Researcher: Which surface of the target does the binder cover?

Modeller: A mostly helical face of the bacterial ribonuclease VapC, with adjoining loops, where hydrophobic patches lie among arginines.

Researcher: The target sequence is MAVSVSRKILLDTNVFIDYLRLGSHADSVSGRAHQAIRFLSSVVLMELRLGADTVPRRRAVDRIKGAFPAQRLIAPAPDLFDRAGVVFRALHGDGRGLRDRLGVVNDLLIALTAWRIGATVVTANVDEFTRIRRHLPGLSVAPPSP

The starting minibinder is GMGGYTAEEINERLGFHVVTTLEWAGPRKARPFLRNLARFAASFAEDASPEERREVARIFRYQARELRRLAREMLAAQ

How are mutations judged?

Modeller: Each round is compared with the baseline, the best design so far. All structures and effects come from computed predictions, not measurements.

Researcher: What about p.Glu23Trp with p.Ala25Trp in the binder's first helix?

Modeller: Glu23 touches target Pro56 and forms a salt bridge with Arg63, while Ala25 grazes target Leu20 and Arg21. The modelled interaction gets far weaker, with no reliable placement. Lost charge or added bulk could be responsible.

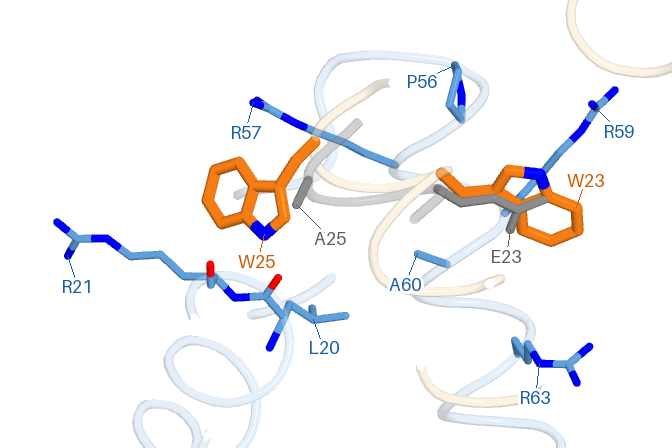
p.Glu23Trp and p.Ala25Trp near target Arg21, Pro56 and Arg63, with old side chains gray, new ones orange and target residues blue. Here and below, any dashes link polar atoms that lie close in one sampled model; the discussion ignores those that don't recur across predictions.

Researcher: And p.Glu23Asp with p.Ala25Ser, at those same contacts?

Modeller: Again the modelled interaction is much weaker, and the pose uncertain. The charge survives, so the shorter acid or the polar serine may be at fault.

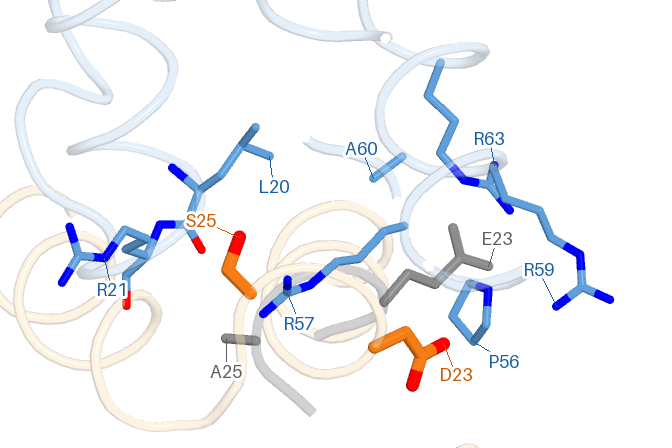
p.Glu23Asp and p.Ala25Ser laid onto the earlier pose, near target Arg21 and Arg63.

Researcher: What if p.Glu23Asp comes with p.Trp24Tyr?

Modeller: Beside Glu23 and its bridge, Trp24 lies against target Leu20, Arg21, Gly51, Ala52, Arg57, Ala60 and Val61. The modelled interaction gets stronger, and both mutations enter the baseline. Asp23 bridges to target Arg59 as well as Arg63. Tyr24 gives up Gly51, Ala52 and Val61 but keeps the backbone hydrogen bond to Arg57. The added bridge may explain the gain, and serine now looks the likelier problem earlier.

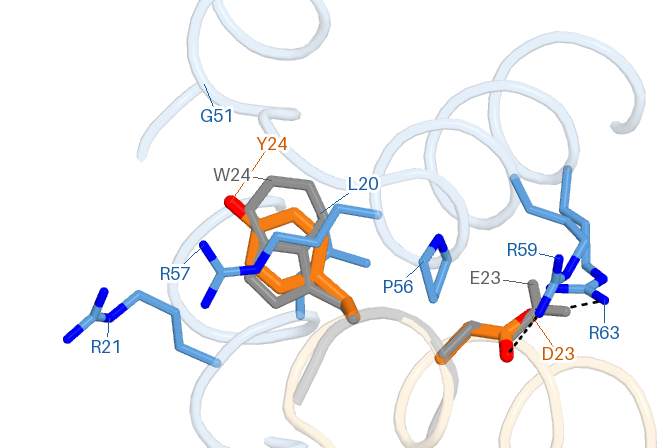
p.Trp24Tyr and p.Glu23Asp near target Leu20, Arg57, Arg59 and Arg63.

Researcher: How does p.Tyr24His with p.Glu46Gln fare?

Modeller: Tyr24 occupies that pocket, and Glu46, in a binder loop, brushes target Arg32. The pair greatly weakens the modelled interaction, leaving no trustworthy pose. Histidine may be too small and polar here, though an acid goes too.

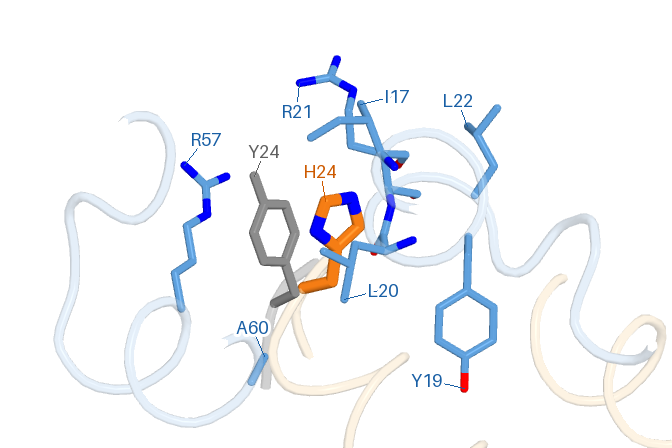
p.Tyr24His laid onto the earlier pose, near target Leu20 and Arg57.

Researcher: In the second helix, p.Phe33Arg with p.Phe40Leu?

Modeller: Phe33 covers target Arg21, Leu22 and Gly23; Phe40 covers target Ala26, Asp27 and Gly31. The modelled interaction weakens sharply, and placement becomes unreliable. Flat rings probably suit these shallow patches, and arginine may repel Arg21.

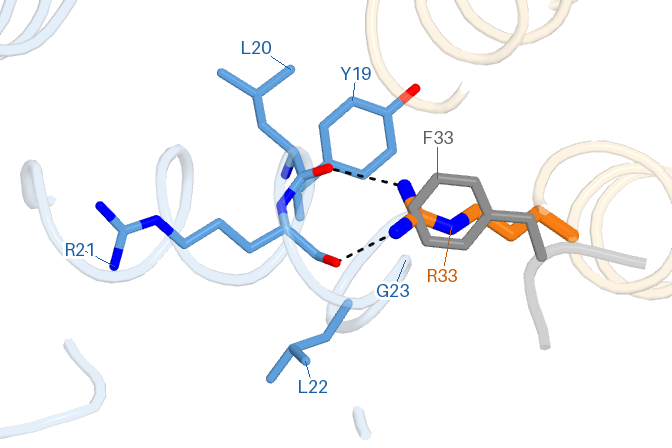
p.Phe33Arg near target Arg21, Leu22 and Gly23.

Researcher: What about p.Asp23Leu with p.Phe44Leu?

Modeller: Asp23 pairs with target Arg59 and Arg63, while Phe44 skims target Gly31 and Arg32. A far weaker modelled interaction results, without a dependable pose. Leucine cannot form salt bridges, which is the likeliest cause.

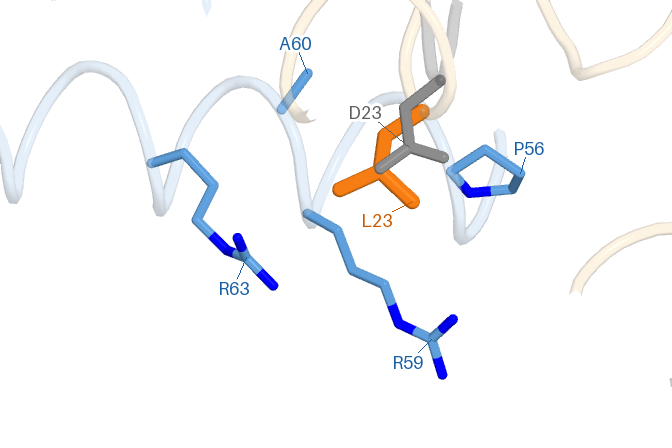
p.Asp23Leu near target Pro56, Arg59 and Arg63.

Researcher: And p.Arg13Leu with p.Phe16Leu?

Modeller: In the first helix, Arg13 hydrogen-bonds to the backbone of target Ser30, and Phe16 rests on target Arg63, Ile64 and Ala67. The modelled interaction gets weaker. Leu13 loses the bond and Leu16 reaches only Arg63; either loss could matter.

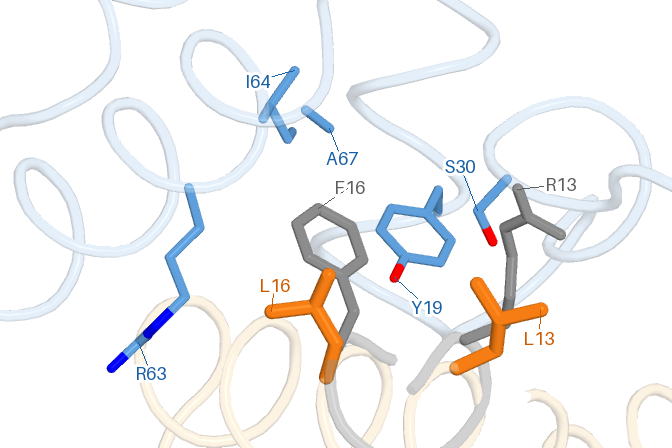
p.Phe16Leu and p.Arg13Leu near target Ser30, Arg63 and Ile64.

Researcher: How about p.Val19Leu with p.Phe33Tyr?

Modeller: Binder Val19 touches target Arg63, and Phe33 spans target Arg21 to Gly23. These weaken the modelled interaction. Leu19 keeps its contact, but Tyr33 only grazes Arg21 and Leu22, suggesting that the hydroxyl unseats the ring.

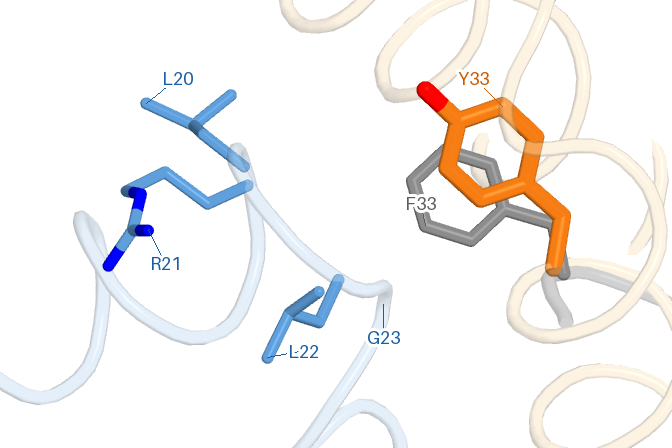
p.Phe33Tyr near target Arg21, Leu22 and Gly23.

Researcher: What do p.Tyr5Phe and p.Tyr24Trp do?

Modeller: Tyr5, in a binder loop, leans on target Arg32 and hydrogen-bonds to the Gly31 backbone; Tyr24 sits between target Leu20 and Arg57. The modelled interaction is about the same, so the baseline stays. Phe5 loses its bond, as does binder His17 with target Tyr19, while Trp24 regains the deeper contacts. Either large ring seems acceptable at 24.

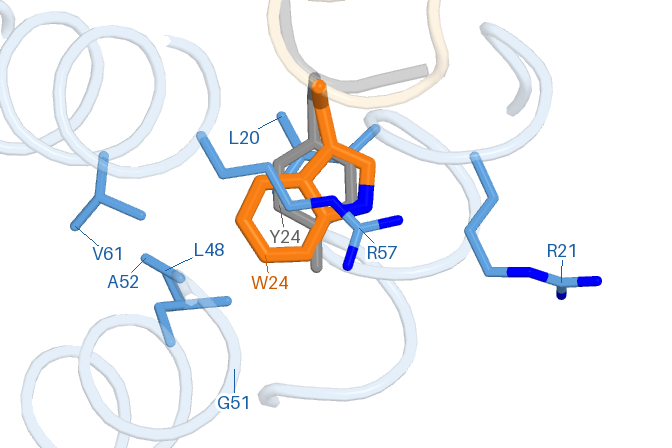
p.Tyr24Trp near target Gly51, Ala52 and Val61.

Researcher: And p.Arg13Gln with p.Phe44Asn?

Modeller: Arg13 bonds to the target's Ser30 backbone, and Phe44 lightly meets target Gly31 and Arg32. The modelled interaction comes out weaker. Gln13 still bonds to Ser30, but Asn44 merely brushes target Asp27, and binder Phe16 loses target Ile64. Looser packing may outweigh the polar contacts gained elsewhere.

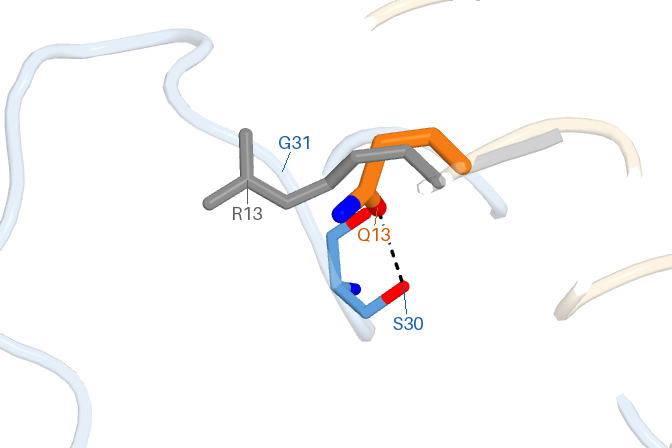
p.Arg13Gln near target Ser30 and Gly31.

Researcher: What about p.Asn36Gln with p.Glu46Ala?

Modeller: Asn36, in the second helix, touches target Gly23 and hydrogen-bonds to the Leu22 backbone; Glu46 grazes target Arg32. There is little change in the modelled interaction, and neither is kept. Gln36 retains only the Gly23 contact, so the bond and the acid both look dispensable.

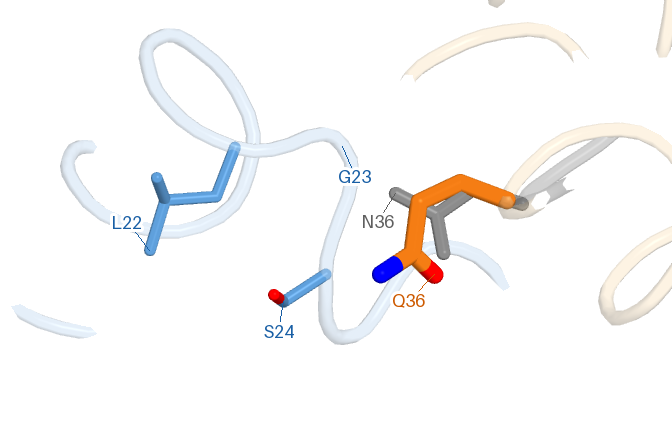
p.Asn36Gln near target Leu22 and Gly23.

Researcher: And p.Gly3Arg with p.Ala25Val?

Modeller: Gly3, in a binder loop, skims target Arg32, and Ala25 sits against target Arg21. The modelled interaction gets much weaker. Arg3 gains a salt bridge to target Asp27, Val25 still meets Arg21, and binder Phe40 loses target Gly31. The contacts hardly explain so large a drop.

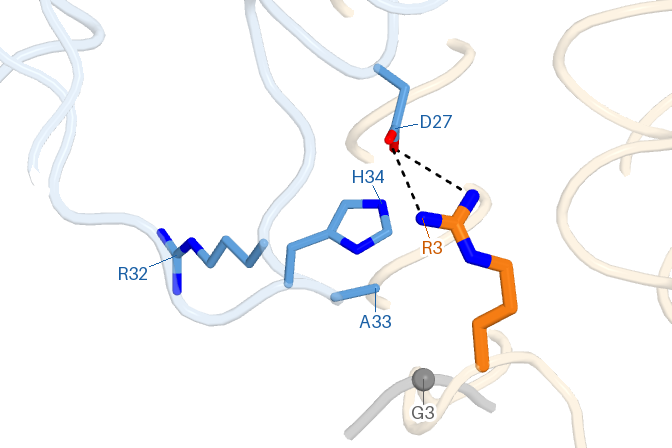
p.Gly3Arg near target Asp27 and Arg32.

Researcher: How does p.Phe16Glu with p.Val19Tyr fare?

Modeller: Both old residues touch target Arg63, and Phe16 also covers Ile64 and Ala67. The modelled interaction weakens. Both replacements reach only Arg63, Glu16 with a salt bridge that apparently cannot replace the hydrophobic contact.

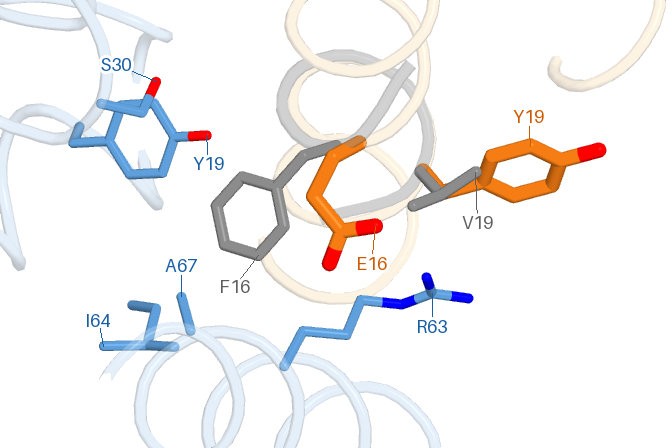
p.Phe16Glu and p.Val19Tyr near target Arg63, Ile64 and Ala67.

Researcher: And p.Phe40Trp with p.Phe44Leu?

Modeller: Phe40 lies over target Ala26, Asp27 and Gly31, with Phe44 brushing target Gly31 and Arg32. The result is a weaker modelled interaction. Trp40 hydrogen-bonds to Asp27 but leaves Gly31, and Leu44 makes no lasting contact. Uncovering that loop may be the cost.

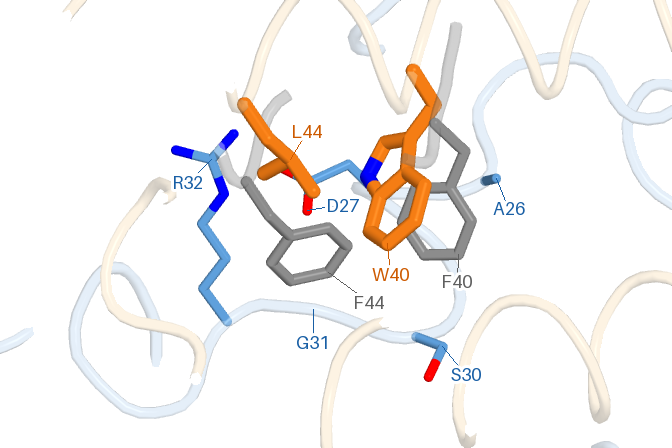
p.Phe40Trp and p.Phe44Leu near target Asp27, Gly31 and Arg32.

Researcher: What if p.Phe40Trp comes with p.Tyr24Arg?

Modeller: Besides Phe40's patch, that involves Tyr24's contacts with target Leu20, Arg21, Arg57 and Ala60. The modelled interaction becomes far weaker, with no credible pose. Trp40 did less harm before, which points to a positive charge placed among the target's arginines.

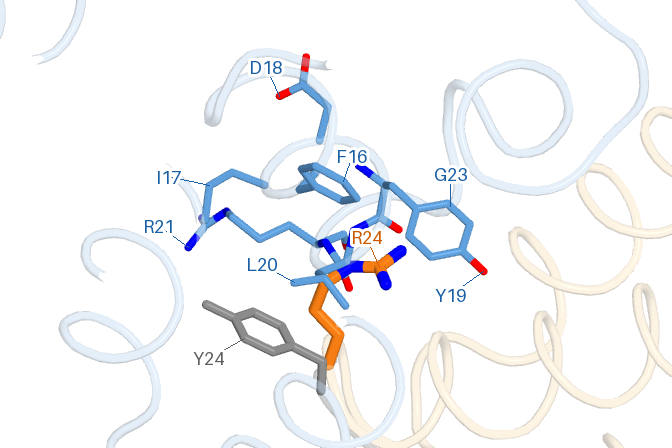
p.Tyr24Arg laid onto the earlier pose, near target Leu20 and Arg21.

Researcher: How about p.Tyr5Phe with p.His17Phe?

Modeller: Tyr5 meets target Gly31 and Arg32. His17, in the first helix, touches target Gly23 and hydrogen-bonds to target Tyr19. The modelled interaction strengthens, and both join the baseline. The hydrogen bonds go, but Phe5 rests on Gly31 and Arg32, and Phe17 spreads over Tyr19, Gly23 and Ala26. Phe5 appeared in an earlier neutral round, so Phe17's broader hydrophobic contact is the likelier cause, though it is never tested alone.

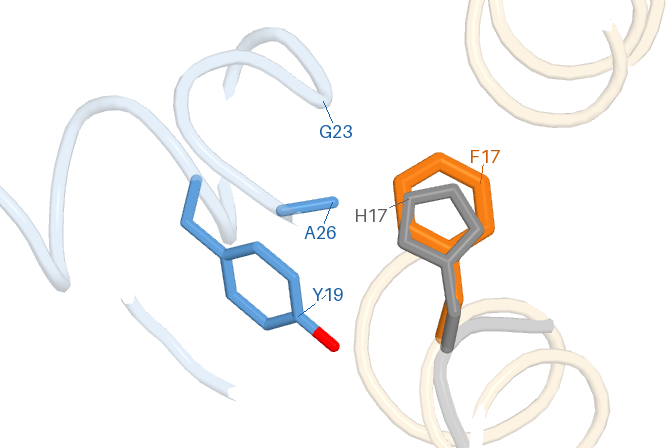
p.His17Phe near target Tyr19, Gly23 and Ala26.

Researcher: And p.Asn11Phe with p.Pro32Val?

Modeller: Neither Asn11, in the first helix, nor Pro32, in the second, keeps up contact with the target. The modelled interaction is much weaker, and the pose doubtful. Contacts offer no explanation; perhaps the binder's fold suffers.

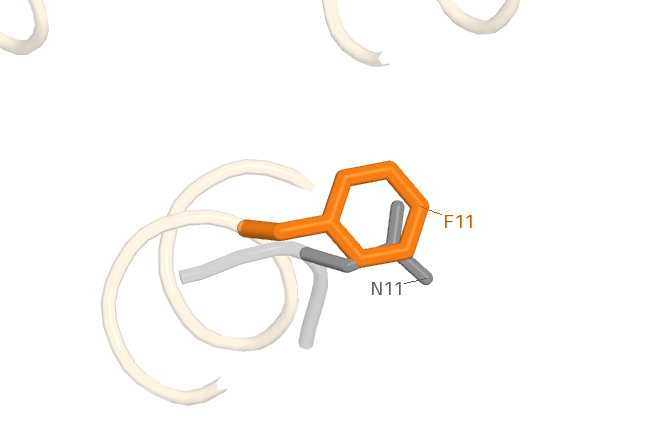
p.Asn11Phe laid onto the earlier pose, with no target residue close enough to draw.

Researcher: Which design is best overall?

Modeller: The one carrying p.Tyr5Phe, p.His17Phe, p.Glu23Asp and p.Trp24Tyr: GMGGFTAEEINERLGFFVVTTLDYAGPRKARPFLRNLARFAASFAEDASPEERREVARIFRYQARELRRLAREMLAAQ

Its modelled interaction is far stronger than the starting design's, and its interface is confidently predicted.

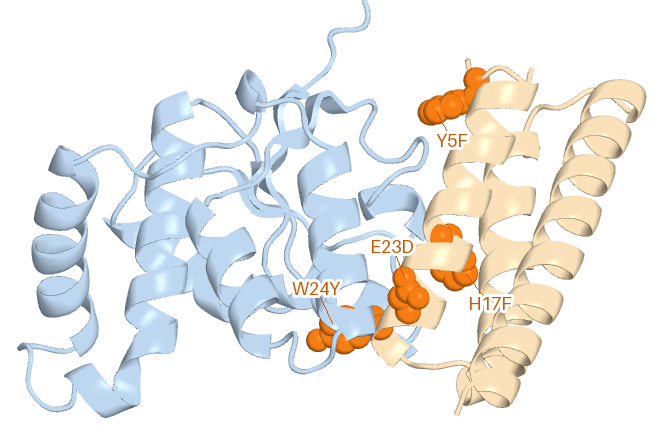
The final complex, with the target pale blue, the binder pale orange and side chains differing from the start as orange spheres.

Researcher: So what does this target want?

Modeller: The predictions favor an acid at binder position 23, with aspartate reaching target Arg59 and Arg63, and tyrosine or tryptophan at 24, between target Leu20 and Arg57. They favor phenylalanine at 16 over target Ile64 and Ala67, at 17 against target Tyr19, at 33 over target Leu22, and at 40 and 44 around target Gly31. An aromatic ring at 5 covers target Arg32, and arginine at 13 reaches the target's Ser30 backbone.

They disfavor removing the charge at 23, putting arginine at 24 or 33, enlarging Ala25 or Val19, and trading aromatic packing for an isolated polar bond. Even positions away from the interface need care. Since the mutations come in pairs, each single-position preference remains an inference.